# Design review: a nanobody against a Streptomyces FG-GAP repeat protein

The starting design is a nanobody (VHH) that sits across several loops and a short stretch of strand on an FG-GAP repeat protein from Streptomyces.

Starting nanobody: EVQLVESGGGLVQAGGSLRLSCVASGIDDPYGQMAWYRQPPGNERDWVATIFRDAADYADSVKGRFTVSRDNAKNTLYLQMNSLEPEDTATYYCWDNYYRIWGQGTLVTVSS

Target, possibly a single domain of the protein: MYPGRTLHLESVRAGGGSSGRGGDGVINDFDKDGYGDIAIGTHKADNYTGRVCVWYGSASGPDRSARFTQATTGIADTPEADDAFGSSVSSGDINGDGYRDLAIGVDGEKLGNSPYAGGVEILYGSASGLSGKGSQWFTRSSPGVPGYPAEDDAFGGTVRLRDTDRDGKSDLYVTGNYSSVLLRGSAAGVTVQRAMTVDGDIIPGMLQ

A model of the two together, with the target as the first chain:
């Protein structure tokens, strides 16, 4: 797919992105240098283990890249076939520090005896860009996350970061086949305080 | 081998203070997310506070009374609990988000 290849990103601007066609992707400013950066999830890569590639923009176009998998230092769990790391991506500023952060769906993750229960990985931006260090991992088994792990729930099938409560910090919307969940952003990252189940229709505007 | 060991719990009168410690061994990410949870008798485990990099966040019920901090050189997470109330009686647990592990807990009892 895109192993180590730099994309030409002339005229790409940093901003709130949504997933793109042909792979899930976002454009945002993860290292706060004022140029758009691209994150693309390739969930079918490596026998559906999956990966996320990031290209960092600069004044002369993209000039560095990074590759993240479940084998990356700090990223939760072991890469396994069908985990689908990068099944959905979304970006926003979760902790209000001005660096854009990345939510990554892992909708094929097995939890105990529940295949395809799913999960979500969060990478936080910094002056050096995104890193697995300090990342955050959520499943239905995580304390305070609504719901229970279940086979084929595919929690993390769609992830979206949006500031839904106007506190300047992006909140995390995560779909599952049995219910969807909204988790709040905070200065210390995604929190389970005031988490809610979102039943029925998807919140308008969160899928794009 | 990664372990979290809490200490500093005990019996204290309302209005008093305690400082809990959580010593983390085998951890190689000193900037990772760690948290304190508590489980009141007969209840589920509740979130208390989280620390990430230089920032902390608190449950509304403890904000202004509790302070989470850490000493990365000692791999130790702290919870300073002031103005304790009987409702703060619980077993307090340390949580590490990267390893997804709990400590064994330390009991805090606040008498009126």
């Amino acid at each position: 797919m895109y192993p180590g290849r730099t994309l030409h990103l002339e005229s790409v601007r940093a901003g709130g992105g949504s997933s793109g066609r042909g792979g899930d992707g976002v454009i945002n400013d993860f290292d706060k240098d004022g140029y758009g950066d691209i994150a693309i999830g390739t969930h079918k890569a490596d026998n559906y283990t999956g990966r996320v590639c990031v290209w960092y923009g600069s004044a002369s176009g993209p000039d560095r890249s990074a590759r993240f998998t479940q084998a990356t230092t700090g990223i939760a769990d072991t890469p396994e076939a069908d985990d689908a790391f990068g099944s959905s991506v979304s970006s926003g500023d979760i902790n209000g520090d001005g660096y854009r952060d990345l939510a990554i769906g892992v909708d094929g993750e097995k939890l105990g005896n529940s295949p395809y229960a799913g999960g979500v990985e969060i990478l936080y931006g910094s002056a050096s860009g995104l890193s697995g260090k300090g990342s955050q991992w959520f499943t239905r088994s995580s304390p305070g996350v609504p719901g229970y792990p279940a086979e084929d729930d595919a929690f993390g099938g769609t992830v979206r970061l949006r500031d839904t409560d106007r506190d300047g910090k992006s909140d995390l919307y995560v779909t599952g086949n049995y219910s969807s969940v909204l988790l709040r952003g905070s200065a210390a990252g995604v929190t389970v305080q005031r988490a809610m189940t979102v039943d029925g229709d998807i919140i308008p505007g969160m899928l794009q | 081998e990664v372990q979290l060991v809490e200490s500093g719990g005990g019996l204290v009168q309302a209005g008093g203070s305690l400082r809990l410690s959580c010593v983390a061994s085998g951890i190689d990410d000193p900037y990772g997310q760690m948290a304190w949870y508590r489980q009141p008798p007969g209840n589920e485990r509740d979130w208390v506070a989280t620390i990430f990099r230089d920032a902390a966040d608190y449950a509304d019920s403890v904000k202004g009374r509790f302070t989470v901090s850490r000493d990365n050189a000692k791999n130790t997470l702290y919870l300073q609990m002031n103005s304790l109330e009987p409702e703060d009686t619980a077993t307090y647990y340390c949580w590490d988000n990267y390893y997804r592990i709990w400590g064994q807990g330390t009991l805090v009892t606040v008498s009126s």

All structures and binding outcomes here are computed, not measured. Residues are numbered sequentially along each chain, not by an antibody scheme.

In CDR1, Asp29 meets target Lys133 and Gly134, and Gln33 hydrogen-bonds to target Gln136. In CDR2, Phe52 rests on target Tyr124, Gly134 and Ala188, while Arg53 forms a salt bridge with target Asp97. In CDR3, Tyr98 lies against target Gly74 and Arg100 pairs with target Asp77. The framework also takes part, with Tyr37 and Trp102 against target Pro143 and Trp47 against target Gln193.

Each candidate is made from the best design so far, called the parent.

## 1. Gly32Asp

Gly32Asp in CDR1 is predicted to bind better and becomes the parent. The glycine only grazes target Gly134, whereas aspartate packs against both it and Lys133. A carboxylate plausibly suits the nearby lysine, although no salt bridge appears. Elsewhere, the binder gains backbone hydrogen bonds to target Gln193, its Asp29 loses its contacts, and its Arg100 leaves target Asp77.

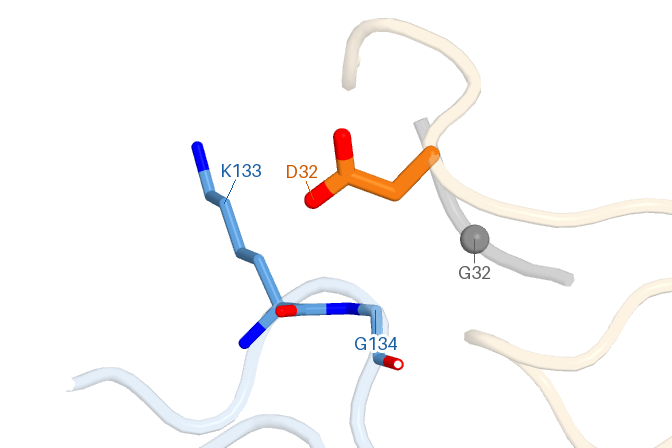
Gly32Asp beside target Lys133 and Gly134, with the old side chain gray, the new one orange and target residues blue. Throughout, dashed lines are the polar contacts of just the one model drawn; the description keeps to bonds found in a majority of the models.

## 2. Phe52Trp

Phe52Trp in CDR2 is expected to reduce affinity sharply. Phenylalanine fits against target Tyr124, Gly134 and Ala188, but the candidate cannot be placed reliably. This parent may not accommodate the larger ring, though there are no new contacts to confirm that.

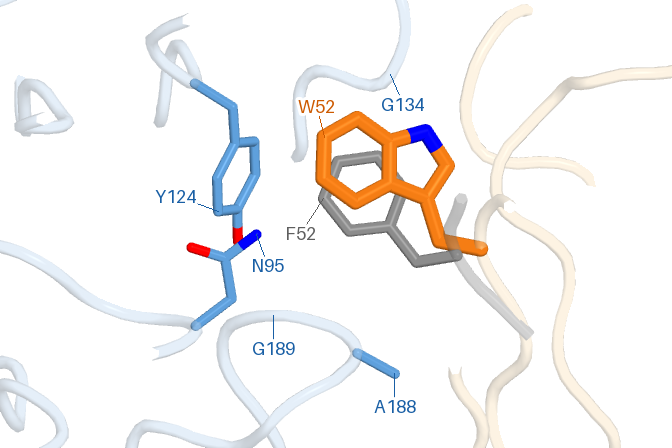
Phe52Trp with target Asn95, Tyr124, Gly134, Ala188 and Gly189.

## 3. Thr50His and Tyr98Met

With Thr50His in CDR2 and Tyr98Met in CDR3, the nanobody is less likely to bind, by the model. Histidine keeps threonine's contact with target Ala188. Methionine still meets target Gly74 but loses the tyrosine's contact with target Thr73. That loss may matter, but neither substitution is tested alone.

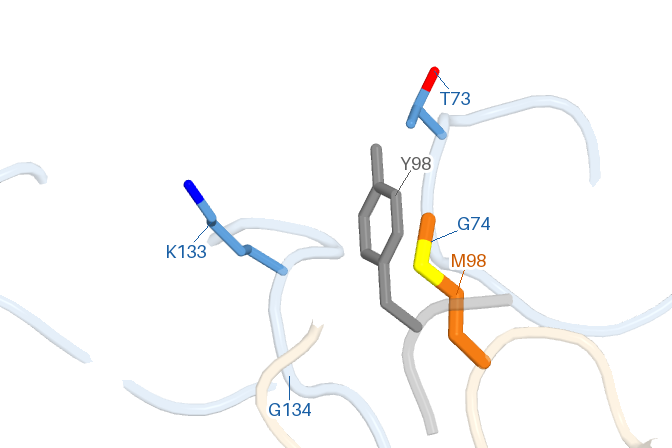
Tyr98Met with target Thr73, Gly74, Lys133 and Gly134.

## 4. Phe52Tyr

Phe52Tyr is predicted to bind far worse, and no dependable complex emerges. Tyrosine adds only a hydroxyl to the ring lying against target Tyr124, Gly134 and Ala188. In this parent, that group may lack room or a hydrogen-bond partner.

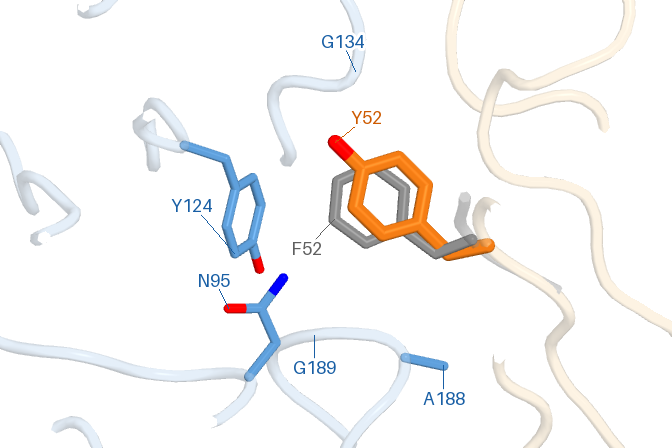
Phe52Tyr among target Asn95, Tyr124, Gly134, Ala188 and Gly189.

## 5. Arg53Lys and Arg100Ser

Together, Arg53Lys and Arg100Ser are expected to reduce affinity greatly. In the parent, Arg53 pairs with target Asp97 and hydrogen-bonds to the backbone of target Gly125. Binder Arg100 pairs with target Glu121 and hydrogen-bonds to target Gly74 and Ser135. Lysine keeps the charge without arginine's broad hydrogen-bonding group, and serine keeps neither. Either could disrupt these links, but the candidate has no trustworthy pose to inspect.

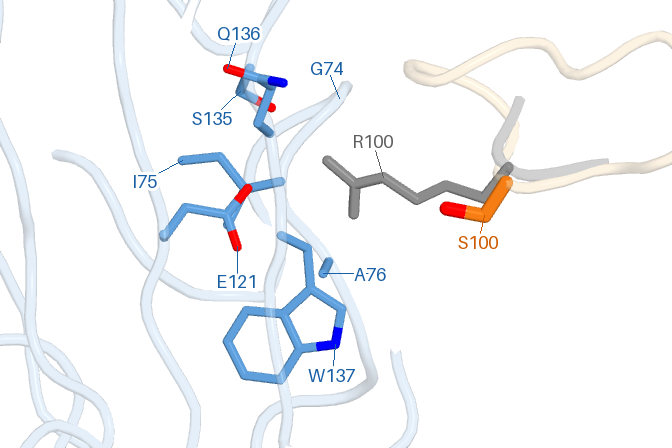
Arg100Ser laid onto the parent's pose, near target Gly74, Ala76, Glu121 and Ser135.

## 6. Asn97Leu and Arg100Lys

Asn97Leu with Arg100Lys, both in CDR3, is much less likely to bind, by the model. The parent's Asn97 hydrogen-bonds to the backbone of target Ser135, which a leucine side chain cannot do. Lysine may also fail to reproduce arginine's network around target Glu121. The candidate's placement is uncertain, so both explanations remain inferences.

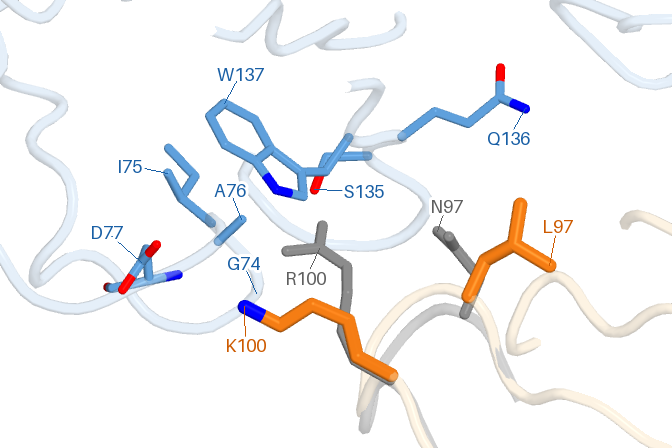
Asn97Leu and Arg100Lys laid onto the parent's pose, near target Gly74, Asp77, Ser135 and Trp137.

## 7. Tyr98Lys

Tyr98Lys is expected to enhance affinity and is carried forward. Tyrosine simply rests on target Thr73 and Gly74. Lysine hydrogen-bonds to the backbones of target Gly74 and Gly132 and lies along Gly74, Ala76 and Ser135. Its flexible chain and terminal amine probably suit the accessible backbone carbonyls of these loops.

The whole pose also shifts. Binder Asp29 regains target Lys133 and Gly134, and binder Gln33 reaches the backbone of target Val190, while CDR2 gives up hydrogen bonds to target Gly125 and Ser186. Binder Arg100 now lies against target Trp137 and Thr139.

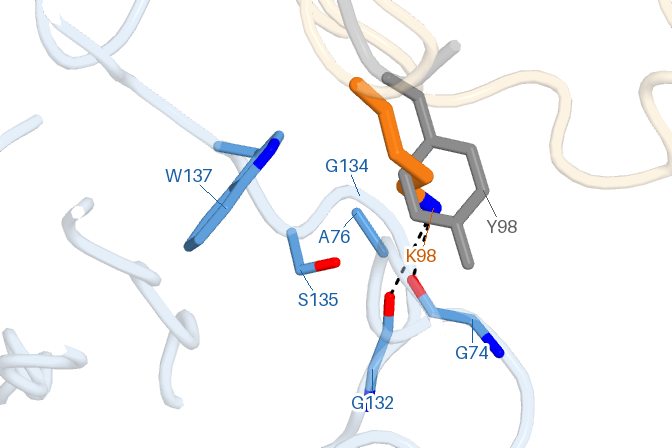
Tyr98Lys with the old binder laid onto the new pose, near target Gly74, Ala76, Gly132 and Ser135.

## 8. Phe52Gly

Phe52Gly is predicted to bind about as well as the parent, which is retained. Packing against target Tyr124, Gly134, Ala188 and Gly189 dwindles to a faint touch on Ala188. Meanwhile, binder Thr50 settles against that alanine, and binder Arg53 bonds to the backbones of target Tyr124 and Gly125. These gains may offset the missing ring and the contacts lost by binder Tyr37 and Lys98.

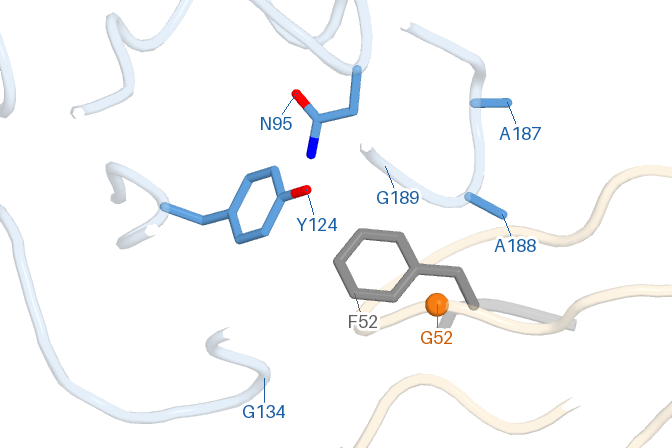
Phe52Gly with target Tyr124, Gly134, Ala188 and Gly189.

## 9. Gln33Asn and Arg53Glu

The candidate carrying Gln33Asn and Arg53Glu is predicted to bind worse. The shorter asparagine keeps a hydrogen bond to the backbone of target Ala188 but loses those to target Gln136 and Val190. Glutamate forfeits the salt bridge with target Asp97 and finds no stable partner. Shorter reach and charge repulsion are both plausible causes.

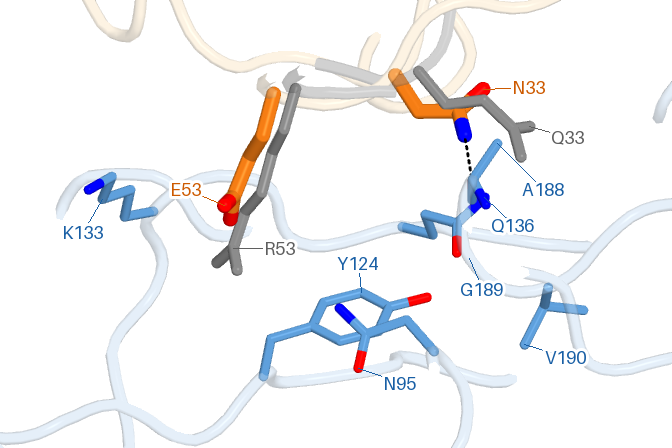
Gln33Asn and Arg53Glu with target Tyr124, Gln136, Ala188 and Val190.

## 10. Thr50Asp and Arg53Lys

Combining Thr50Asp and Arg53Lys in CDR2 makes binding far less likely, by the model, and yields no credible pose. Aspartate brings a charge to where threonine skims the nonpolar target Ala188, and lysine may pair less well with target Asp97. Arg53Lys also appears in candidate 5, which casts suspicion on it without isolating it.

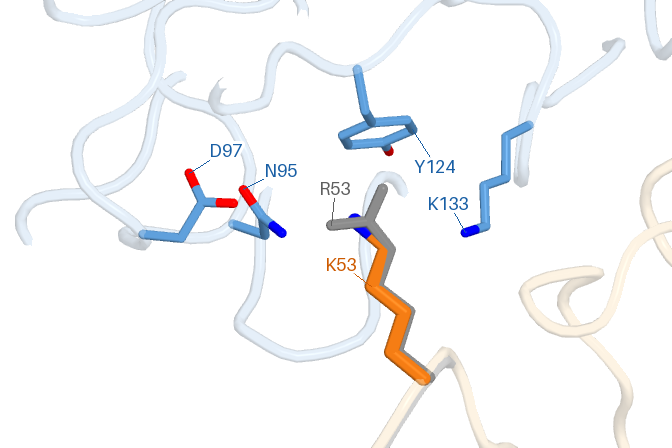
Arg53Lys laid onto the parent's pose, near target Asn95, Asp97, Tyr124 and Lys133.

## 11. Arg100Glu

Arg100Glu leaves expected affinity about unchanged and is not adopted. Glutamate still leans on target Trp137 and hydrogen-bonds to target Ser142 instead of Thr139. Binder Arg53 trades its salt bridge for a bond to the backbone of target Lys133, and binder Tyr37 leaves target Pro143. In this pose, position 100 apparently needs no positive charge.

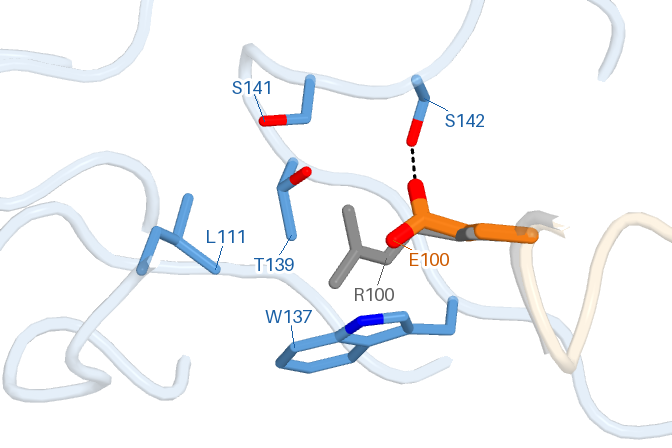
Arg100Glu with target Trp137, Thr139 and Ser142.

## 12. Asp29Asn and Asp32Glu

Asp29Asn and Asp32Glu in CDR1 are together expected to reduce affinity substantially. Asp29 packs against target Lys133 and bonds to the backbone of target Gly134, whereas asparagine hardly reaches that glycine. Glutamate does pack against it, where the parent's Asp32 now makes only glancing contact. Losing the hold at position 29 may be the main cost, but the longer glutamate could contribute.

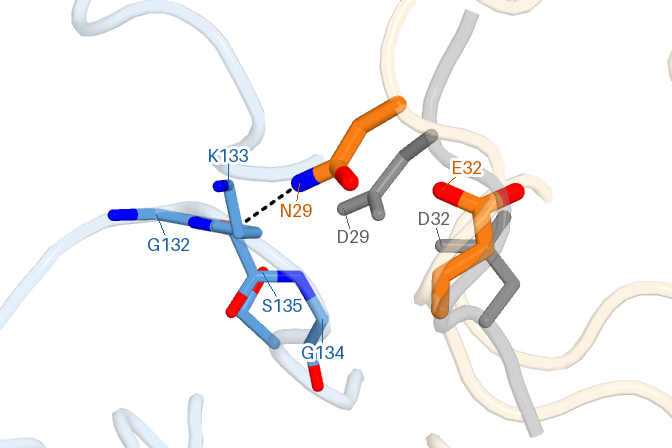
Asp29Asn and Asp32Glu beside target Gly132, Lys133, Gly134 and Ser135.

## 13. Phe52Met and Trp95Gly

Phe52Met with Trp95Gly is predicted to bind much worse, with no reliable placement. The pair removes aromatic rings from separate patches, one at target Tyr124 and the other at target Pro143. Since this parent tolerates glycine at 52, the loss of Trp95 from CDR3 is the likelier cause, though it is not tested alone.

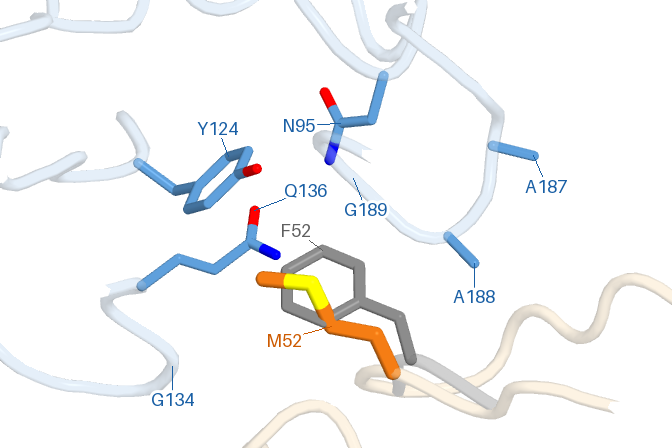
Phe52Met with target Tyr124, Gly134, Gln136 and Ala188.

## 14. Phe52Trp and Arg100Ser

Phe52Trp with Arg100Ser is predicted to bind better, and both are carried forward. Tryptophan keeps the phenylalanine's contacts, extends to target Asn95 and hydrogen-bonds to the backbone of target Gly134, presumably through its ring NH. Serine gives up arginine's bond to target Thr139 and only brushes target Trp137 and Ser142.

The same tryptophan fares very poorly in candidate 2. The pose shift that accompanies Lys98, the smaller residue at 100, or both may now let it fit. Neither substitution can take the credit alone.

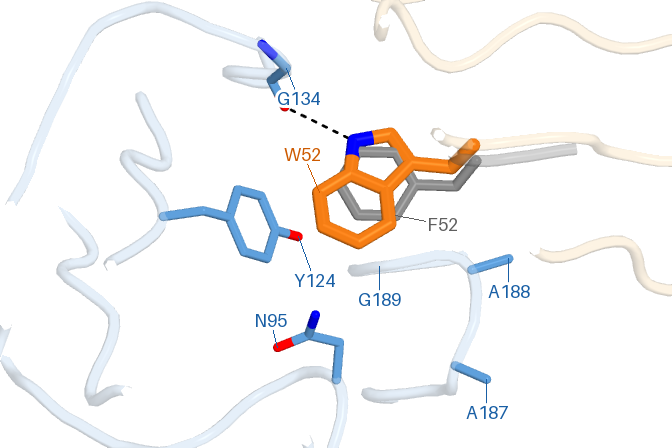
Phe52Trp among target Asn95, Tyr124, Gly134, Ala187, Ala188 and Gly189.

## 15. Tyr31Phe and Arg53Tyr

With Tyr31Phe in CDR1 and Arg53Tyr, the candidate is less likely to bind, by the model. Either ring at 31 lies against target Lys133. Tyrosine at 53 exchanges the salt bridge with target Asp97 for packing against target Gly134, so the lost charge pair is the more evident suspect.

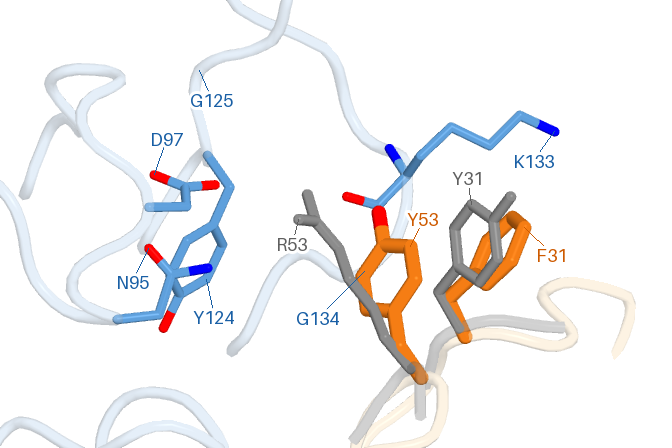
Tyr31Phe and Arg53Tyr with target Asp97, Tyr124, Lys133 and Gly134.

## 16. Tyr99His

Tyr99His makes no appreciable difference to predicted binding, and the parent stays. Neither side chain holds a lasting contact with the target, consistent with this CDR3 position lying outside the interface.

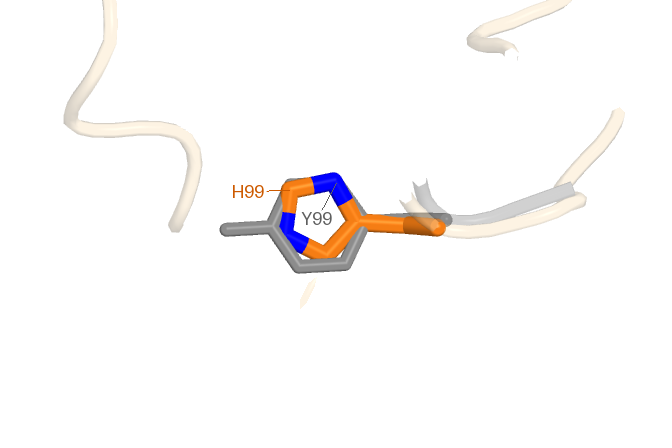
Tyr99His, with no target residue close enough to be drawn.

## 17. Ser100Leu

Ser100Leu is expected to reduce affinity. Leucine packs against target Trp137 and Ser142, which serine scarcely reaches, so the contacts do not explain the decline. A polar side chain may simply suit this position better.

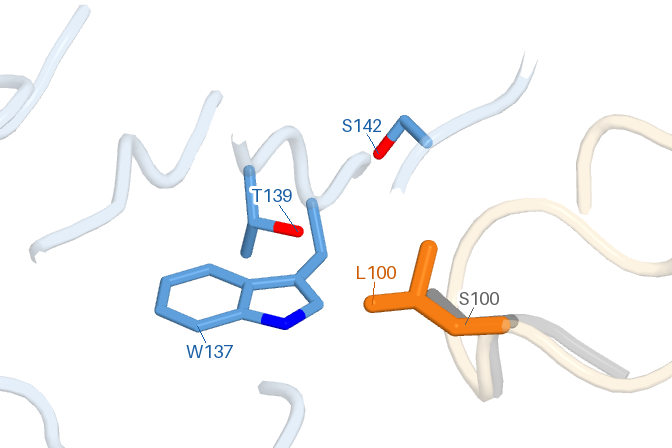
Ser100Leu with target Trp137, Thr139 and Ser142.

## The resulting design

Candidate 14 is the best overall, carrying Gly32Asp, Phe52Trp, Tyr98Lys and Arg100Ser. It is predicted to bind far better than the starting design, and its interface is modelled with confidence.

Final nanobody: EVQLVESGGGLVQAGGSLRLSCVASGIDDPYDQMAWYRQPPGNERDWVATIWRDAADYADSVKGRFTVSRDNAKNTLYLQMNSLEPEDTATYYCWDNKYSIWGQGTLVTVSS

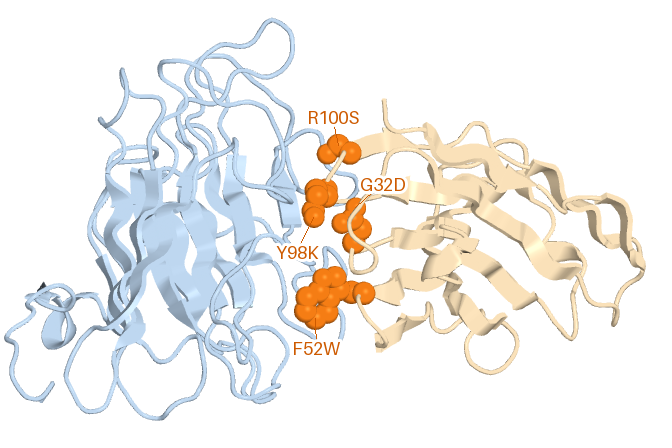
The final complex, with the target pale blue, the binder pale orange and side chains that differ from the start shown as orange spheres.

## What this target wants from a binder

The predictions favor side chains that hydrogen-bond to the backbone of the target's loops. The clearest case is binder Lys98, which reaches target Gly74 and Gly132. Binder Asp29 and Gln33 do similar work at target Gly134 and at target Ala188 and Val190, respectively, although their support comes from paired substitutions. Aspartate is favored over glycine at binder position 32, at least in the starting pose.

Aromatic packing completes the modelled interface, with binder Tyr37, Trp95 and Trp102 around target Pro143 and binder Trp47 against target Gln193. Tryptophan at 52 is favored alongside Lys98 and Ser100, but not in the earlier setting with Tyr98 and Arg100. Arginine is the safest choice at 53, facing target Asp97: every candidate replacing it is predicted to bind worse, though each also carries another substitution.

In the later pose, binder position 100 accepts varied polar residues, and position 99 tolerates histidine. The predictions argue against leucine at 100 and, less directly, against stripping the ring from 95 or the amide from 97. They also caution against treating conservative swaps as harmless, or assuming that a substitution behaves the same way once its neighbours or the pose have changed.